# Mutations in a minibinder designed against acyl carrier protein

The target was acyl carrier protein from Bacillota.

Target sequence: MEIKEKIREILVNTIEGLKGKNLKYDEQLITTGYIDSYEIIQLMEVFENEFFVKIDIEKISLSNFETIDAMSTLILEMKGESHE

Starting binder sequence: MSKSKLKRQFKLLVNILAESDDEEIQKLLKQLIESFKKKDKDGVIEVLEKLVEAYREKGEDPVANFLRDFLERLTDKEDYKEIIAVLHEEDFEQ

Here is the predicted structure of the unmutated complex.
């Protein structure tokens, strides 16, 4: 399963307010209020478990969770750090 | 909320505030940390309310909402106890 499709599936299954939505990869999720700060922290844990990465909190900003595109970039960066 | 998640939420909040070039926000961040060290709940709440207003004036609503979410957790007595315990634990290790 492609990383962005897996992220979308996680979002709609984890975030109650997103259940049943057909999210575009560039749809803004934080600016719209679709996800809140508590849900961002929850998503970090889910992403760590699902993608086998460790998310470095020192490198995180709100923009990392604004869109599926941004989340995909974050996960790939965390994977790249693990491979090096 | 677990202690691990509360630590992450607090650290994310500090990271966001520390990145600001705004002198008012840097002053409020110092006051926030000092109020936590003194275990001054009313001081923490007051500073967080000022931070929410400052970010809303700047038009940075997502940051203001993040701060308000944390503020709401502090007004819950059980969540406040967990936050203070987490911060107290780190103070002893530093």
């Amino acid at each position: 399963m492609e990383i962005k499709e897996k992220i979308r599936e996680i979002l709609v299954n984890t975030i109650e307010g997103l259940k049943g939505k057909n999210l575009k990869y560039d749809e803004q999720l934080i600016t719209t209020g679709y996800i809140d700060s508590y849900e961002i922290i929850q998503l970090m844990e889910v992403f760590e478990n699902e993608f086998f990465v460790k998310i470095d909190i020192e490198k995180i900003s709100l923009s990392n969770f604004e869109t599926i595109d941004a989340m995909s970039t974050l996960i790939l960066e965390m994977k790249g750090e693990s491979h090096e | 909320m677990s202690k691990s998640k509360l630590k992450r939420q607090f650290k994310l909040l500090v990271n966001i505030l520390a990145e600001s070039d705004d002198e008012e926000i840097q002053k409020l961040l110092k006051q926030l940390i000092e109020s936590f060290k003194k275990k001054d709940k009313d001081g923490v709440i007051e500073v967080l309310e000022k931070l929410v207003e400052a970010y809303r004036e700047k038009g940075e609503d997502p940051v203001a909402n993040f701060l308000r979410d944390f503020l709401e957790r502090l007004t819950d007595k059980e969540d406040y106890k967990e936050i203070i315990a987490v911060l107290h634990e780190e103070d002893f290790e530093q």

All structures and binding changes described here were predicted by computation, and none was observed experimentally.

## Mutant 1: Q9L, D61K, A64V

With Q9L, D61K and A64V, the binder ranked far worse than the starting design, which remained the template. Binder Q9, in helix 1, had rested against target I41, while D61 and A64, in helix 4, had no stable contacts. The mutant could not be placed reliably on the target, leaving the cause unresolved.

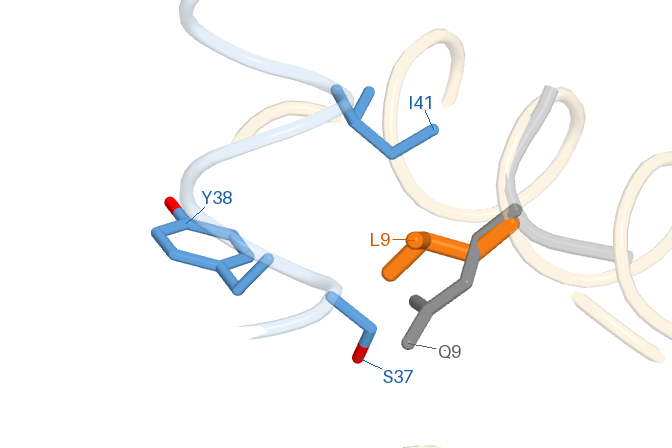
Q9L overlaid on the starting pose near target S37, Y38 and I41, with the old side chain gray, the new one orange and target residues blue. The close-ups each come from a single predicted structure, whose polar contacts are dashed; the discussion ignores those that don't recur across predictions.

## Mutant 2: Q9L, N15H, V63A

Combining Q9L, N15H and V63A gave a mutant that ranked better and became the template. Binder L9 reached target S37 as well as I41, a plausible partner for a nonpolar side chain. In the same helix, N15 had hydrogen-bonded to the target I57 backbone, whereas H15 lay against I57 and E58 and bonded to the I60 backbone. Binder position 63 still only grazed target L62. Binder N65 also gained hydrogen bonds to the target backbone at I30 and T31, and binder F66 reached target I40. No single mutation could be credited.

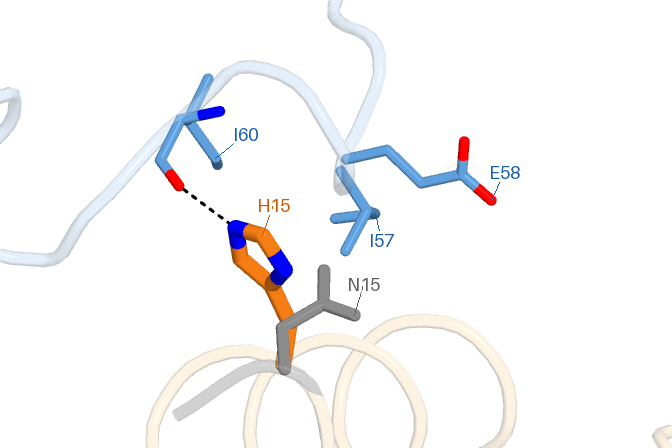
N15H with target I57, E58 and I60.

## Mutant 3: R8K, F66V

The R8K, F66V mutant scored below the template. Binder R8, in helix 1, had lain across target I41 and M44, forming a salt bridge with E48 and a hydrogen bond to the I55 backbone. Lysine kept I41 but otherwise switched to I57 and E45, suggesting that charge alone could not replace arginine's reach and hydrogen bonding. In binder helix 4, the smaller V66 retained target S37 and L62 but lost I40.

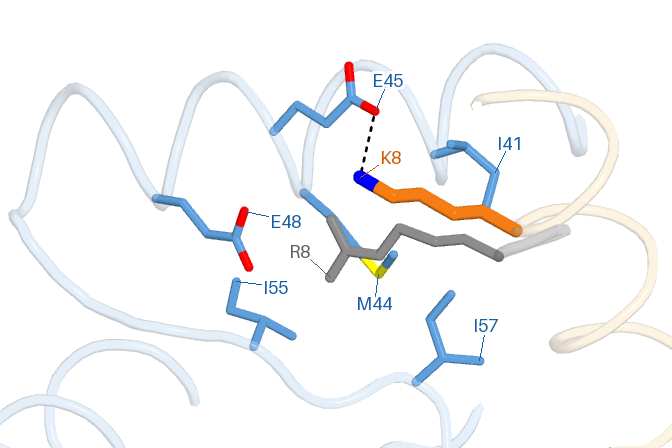
R8K with target I41, M44, E45, E48, I55 and I57.

## Mutant 4: L12Q, A63R

L12Q and A63R together ranked far worse, and no dependable binding mode emerged. Binder L12, in helix 1, had sat against target I57 and I60, where a polar amide would probably fit poorly. A63R also placed a long, charged side chain near target L62, so either mutation could have been responsible.

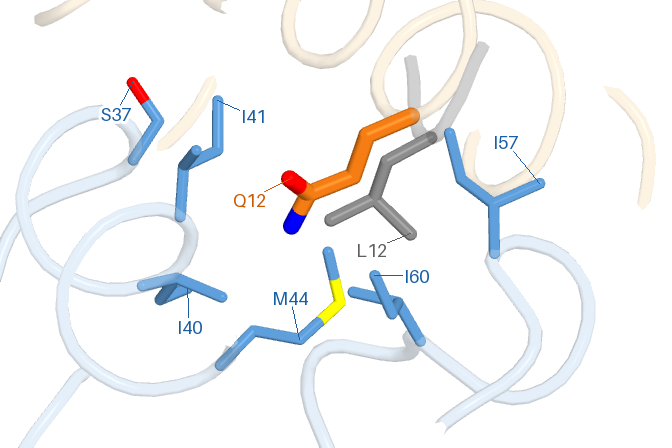
L12Q with target S37, I40, I41, M44, I57 and I60.

## Mutant 5: L12Y, F66Q

Introducing L12Y and F66Q produced a mutant that scored far below the template. Binder Y12 added target I40, I41 and M44 to leucine's partners. Binder Q66 lost target I40 but hydrogen-bonded to the I35 and S37 backbones. Meanwhile, binder N65 and D69 lost their hydrogen bonds to the target backbone. The bulky tyrosine or the loss of the phenyl ring may have unsettled helix 4.

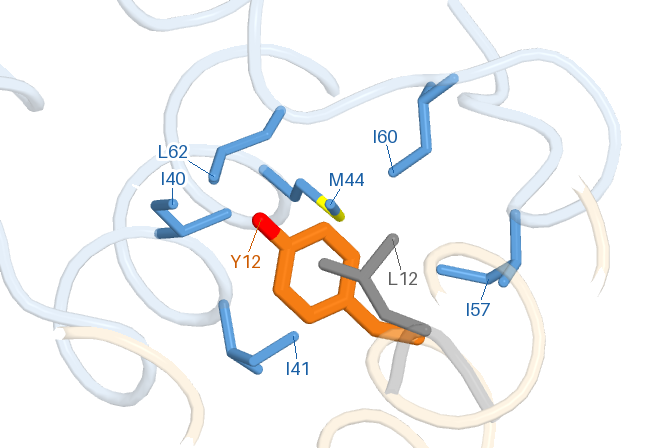
L12Y with target I40, I41, M44, I57, I60 and L62.

## Mutant 6: E19L, P62R

The pair E19L and P62R ranked far worse. Binder E19, in helix 1, had only brushed target I60 and S61, while binder P62, in helix 4, had nestled against target I30 and L62. Arginine might suit that nonpolar spot poorly, but the mutant's placement was too uncertain to tell.

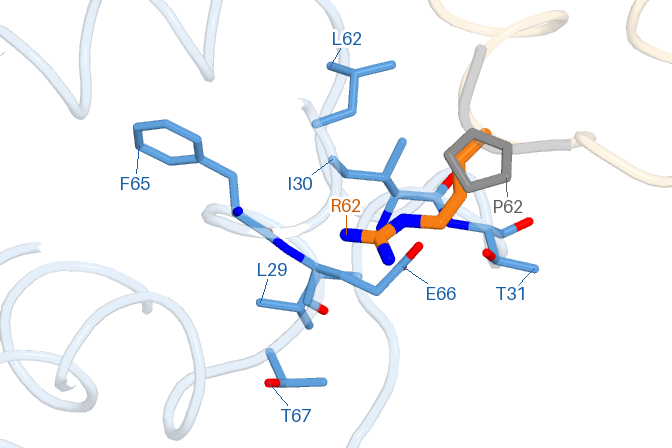
P62R overlaid on the template pose, with target L29, I30, T31, L62, F65, E66 and T67.

## Mutant 7: L9Q, D69S

Reverting position 9 with L9Q and adding D69S gave a mutant that ranked worse. Binder Q9 still touched target I41 but replaced packing against S37 with a hydrogen bond. In helix 4, binder S69 kept aspartate's bond to the target S37 backbone and added one to its side chain. The extra polar contacts apparently did not compensate for the lost packing.

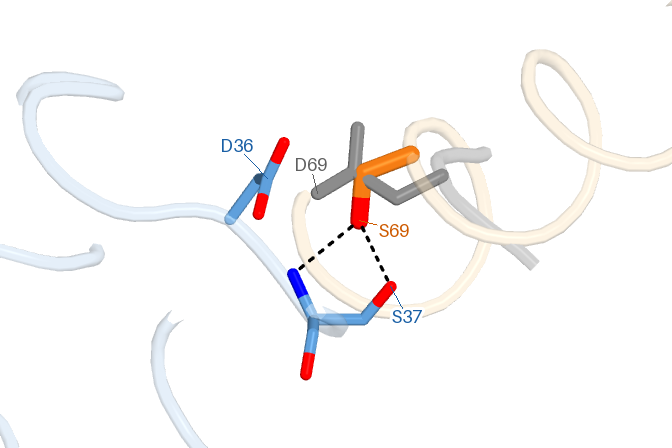
D69S with target D36 and S37.

## Mutant 8: L9I, L12Y

With L9I and L12Y, the design scored far below the template and had no reliable position on the target. Both binder leucines had faced target isoleucines, L9 meeting I41 and L12 meeting I57 and I60. Both replacements were largely hydrophobic, so shape may have mattered. L12Y had now featured in two large setbacks, though never alone.

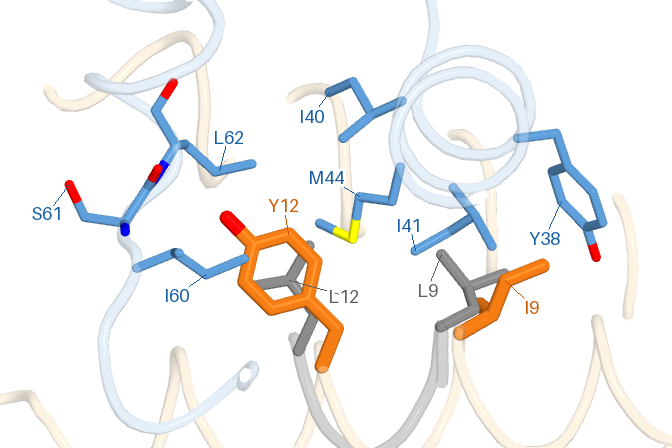
L12Y and L9I with target Y38, I40, I41, M44, I60, S61 and L62.

## Mutant 9: K3Y, K5R, L67V

K3Y, K5R and L67V left the design ranking level with the template, and they were not retained. Binder R5, in helix 1, preserved lysine's contact with target I41 and salt bridge to E45, and added a hydrogen bond to Y38. Binder positions 3 and 67 made no lasting target contact before or after mutation.

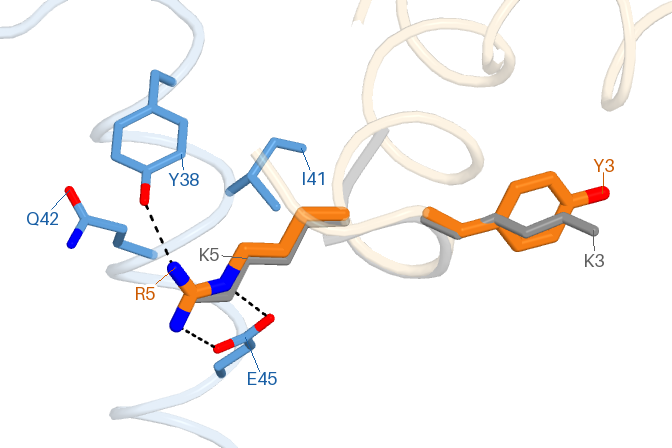
K5R and K3Y with target Y38, I41, Q42 and E45.

## Mutant 10: R8N, L9A

Shortening two side chains through R8N and L9A made the design rank far worse. Binder N8 touched target I41 and I57 but lost arginine's links to M44, E48 and I55. Binder A9 left target S37 and scarcely reached I41. Binder H15 also traded packing against target I57 for a bond to the E58 backbone. Helix 1 probably covered the target less well.

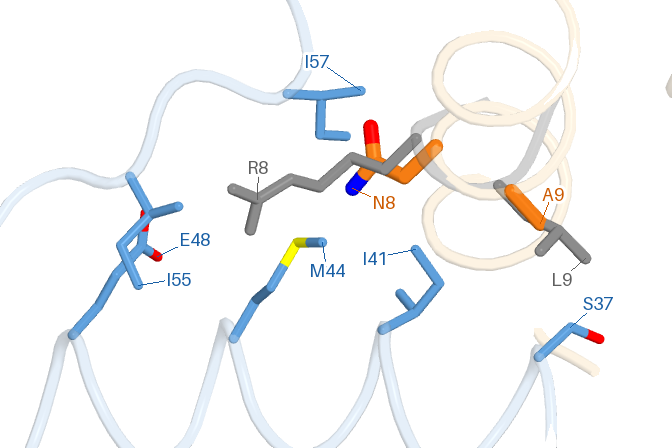
R8N and L9A with target S37, I41, M44, E48, I55 and I57.

## Mutant 11: L9F, F70I

The mutant carrying L9F and F70I scored far below the template. Binder F9 met the same target residues as leucine, S37 and I41. In helix 4, F70I removed a faint contact with target S37, and binder F66 lost target I40. These modest changes did not readily explain so large a drop.

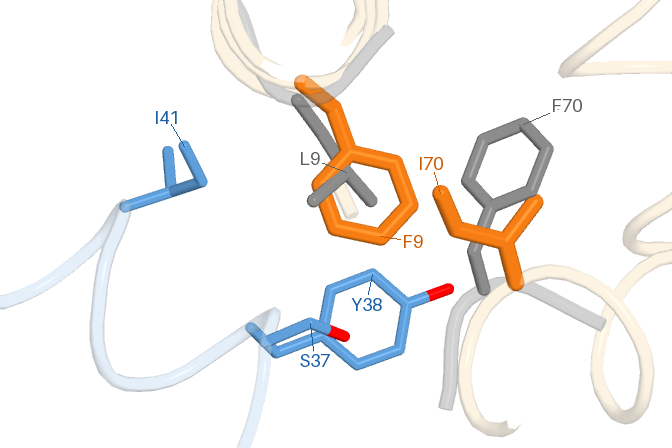
L9F and F70I with target S37, Y38 and I41.

## Mutant 12: K5H, R8N, N65W

Together, K5H, R8N and N65W ranked far worse. Binder H5 hydrogen-bonded to target Y38 and E45 but lacked lysine's salt bridge, and binder N8 again lost target M44, E48 and I55. In helix 4, binder W65 rested on target G33 instead of bonding to the I30 and T31 backbones. Losing helix 1's salt bridges to the target glutamates was a plausible contributor.

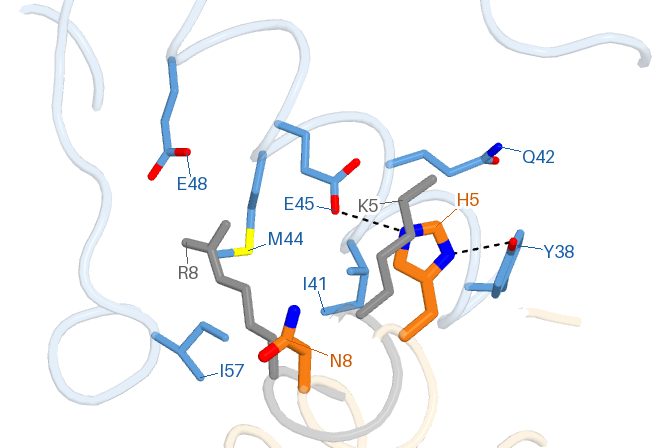
K5H and R8N with target Y38, I41, Q42, M44, E45, E48 and I57.

## Mutant 13: K11D, P62D

After K11D and P62D, the design scored about even with the template, which was kept. Binder position 11, in helix 1, only skimmed target I57 with either charge. Binder D62 preserved proline's contacts with target I30 and L62, which may explain why it was tolerated despite the nearby negative charge of target E66.

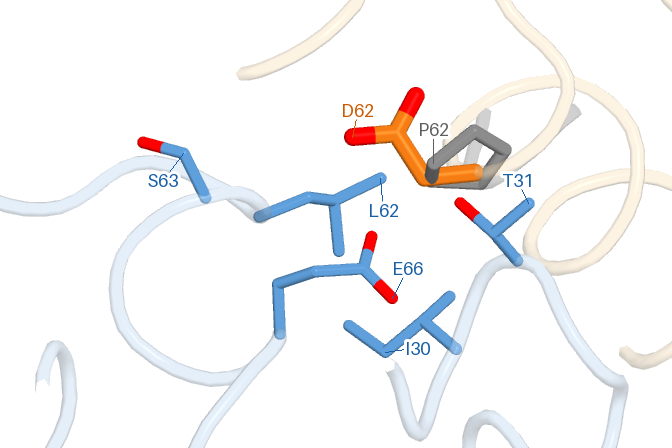
P62D with target I30, T31, L62, S63 and E66.

## Mutant 14: D61K, L74M

The D61K, L74M mutant scored above the template and replaced it. Binder K61 packed against target T31, which aspartate had hardly reached, and binder L9 gained target Y38. Binder position 74, also in helix 4, stayed off the interface. A longer, positive side chain may suit this acidic target, although D61K was not isolated. Q9L and D61K, both present in mutant 1, were now in the template, casting suspicion on A64V or that particular combination.

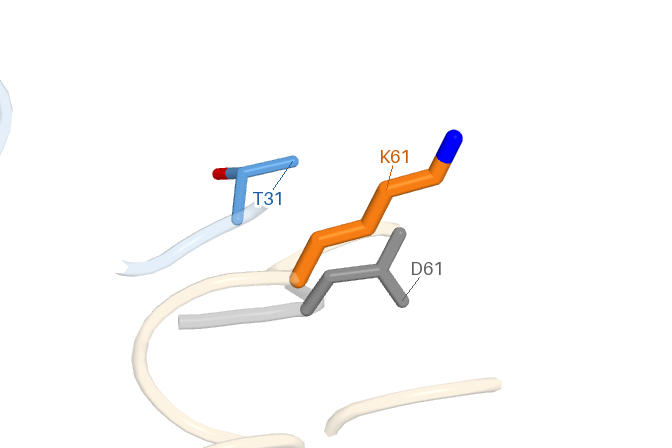
D61K with target T31.

## Mutant 15: A63I, R73I

Substituting A63I and R73I yielded a design that ranked far worse than the new template. Binder R73, in helix 4, had formed a salt bridge with target D36 and leaned on Y38; isoleucine did neither and only grazed S37. Binder I63 gained target L62, but binder P62 lost that contact and binder F66 lost target I40. Both the missing charge pair and crowding at position 63 could have contributed.

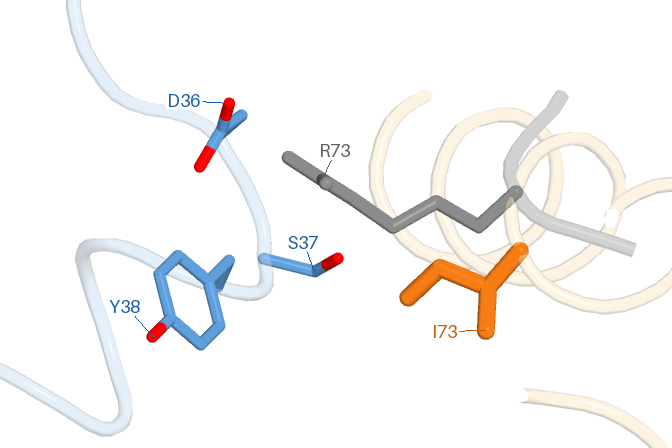
R73I with target D36, S37 and Y38.

## Mutant 16: R8K, N65A, R73Q

The combination of R8K, N65A and R73Q scored far below the template. Binder K8 again paired with target E45 instead of E48 and lost M44 and I55, while binder Q73 had no stable target contact. Binder A65 exchanged asparagine's backbone hydrogen bonds for packing against target I30. The loss of both arginines was a likely cause, consistent with earlier mutants at those positions.

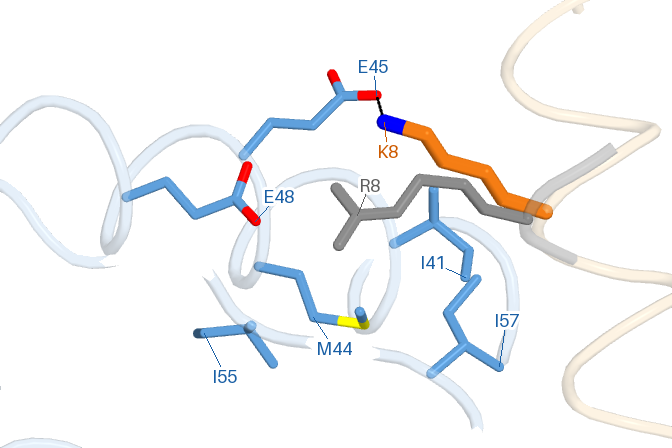
R8K with target I41, M44, E45, E48, I55 and I57.

## Mutant 17: K5L, P62E

K5L paired with P62E ranked far worse. Binder L5 lay against target Y38, I41 and E45 but could form no salt bridge, and binder L9 lost Y38. Binder E62 left target I30 and pressed against the like-charged E66. Since aspartate had been tolerated here, glutamate's extra length or the lost charge at position 5 seemed more likely causes than acidity alone.

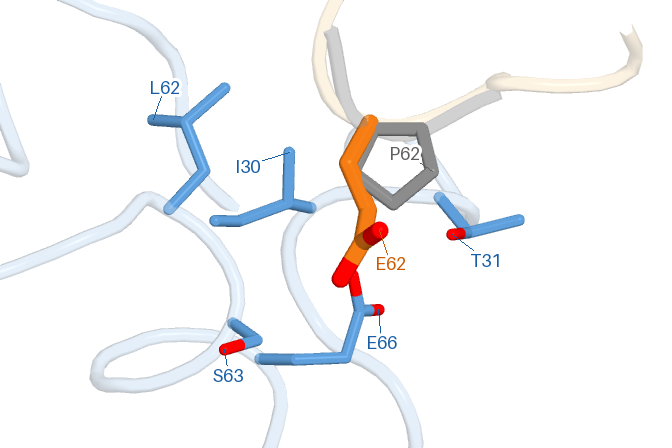
P62E with target I30, T31, L62, S63 and E66.

## Mutant 18: R8Q, P62L

With R8Q and P62L, the binder scored far below the template. Binder Q8 touched target I41 and I57 but lost M44, E48 and I55. The leucine at binder position 62 added target S63 and E66 to proline's partners, yet binder K61 lost target T31 and binder N65 lost its bonds to the target backbone. The larger side chain may have displaced helix 4 from that loop.

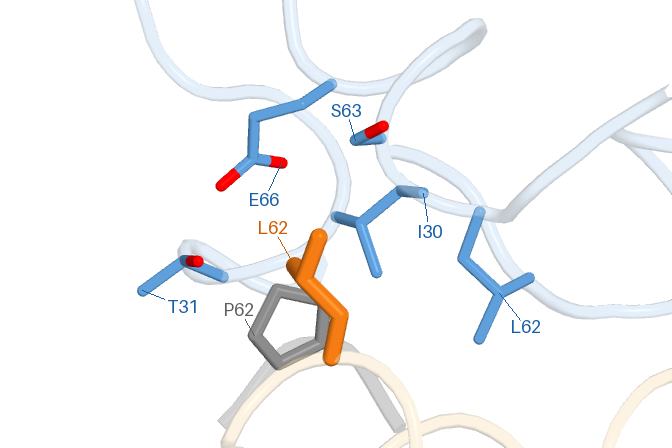
P62L with target I30, T31, L62, S63 and E66.

## Mutant 19: K5R, N65A

The K5R, N65A mutant ranked better and became the template. Binder R5 kept target I41 and the E45 salt bridge. Binder A65 packed against target I30, showing that asparagine's hydrogen bonds were dispensable in this setting. Elsewhere, binder K11 gained target I57 and binder R73 hydrogen-bonded to target S37. Binder P62 shifted from target L62 to E66, and binder L12 lost target I60. K5R had been part of a neutral mutant, hinting at a role for N65A, but neither was tested alone.

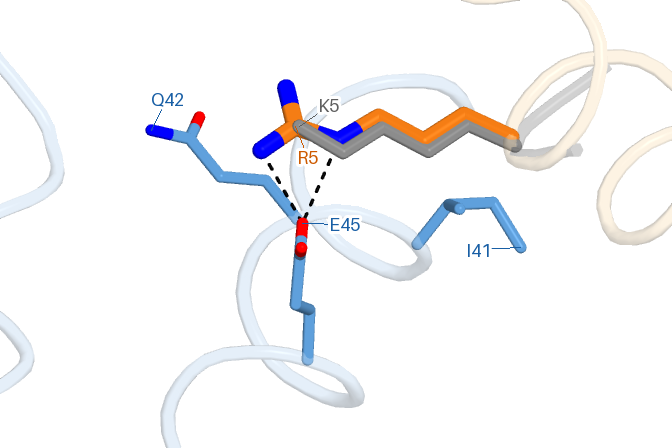
K5R with target I41, Q42 and E45.

## The resulting design

Mutant 19 was the best design overall and ranked far better than the start, with a confidently predicted interface. It carried K5R, Q9L, N15H, D61K, V63A, N65A and L74M.

Final binder sequence: MSKSRLKRLFKLLVHILAESDDEEIQKLLKQLIESFKKKDKDGVIEVLEKLVEAYREKGEKPAAAFLRDFLERMTDKEDYKEIIAVLHEEDFEQ

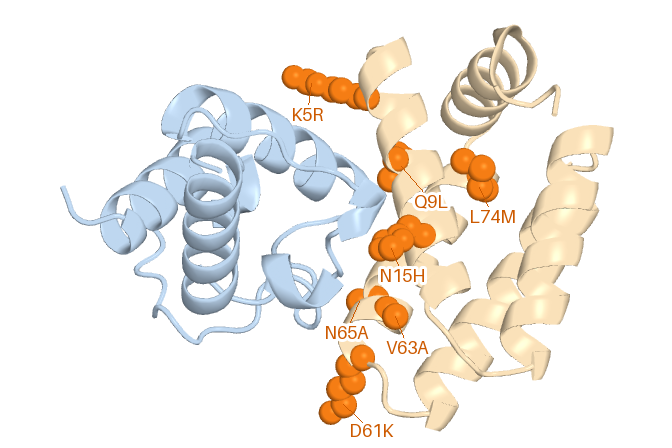
The final complex, with the target pale blue, the binder pale orange and side chains differing from the start as orange spheres.

## What the predictions favored

The predictions favored a binder that covered the target's nonpolar surface with helices 1 and 4 and met the surrounding acids with positive charges. Binder R8 had the most consistent support: it engaged target I41, M44, E48 and I55, and every mutant replacing it ranked worse. Arginine was also preferred at binder position 73, opposite target D36 and Y38, and arginine or lysine at position 5, opposite target E45.

The nonpolar center favored leucine at binder positions 9 and 12, over target I41 and I57, and phenylalanine at 66, against target I40 and L62. At the edges, the best design had binder H15 on the target backbone at I57 and I60, D69 on target S37, and K61, P62 and A65 along the target's I30–T31 loop.

The predictions argued against replacing the arginines at binder positions 8 and 73, removing the charge at 5, putting aromatic or polar residues at 9 or 12, and crowding 62, 63 or 65 with large side chains. Added contacts did not ensure stronger predicted binding. Because every mutant combined mutations, these preferences remained inferences.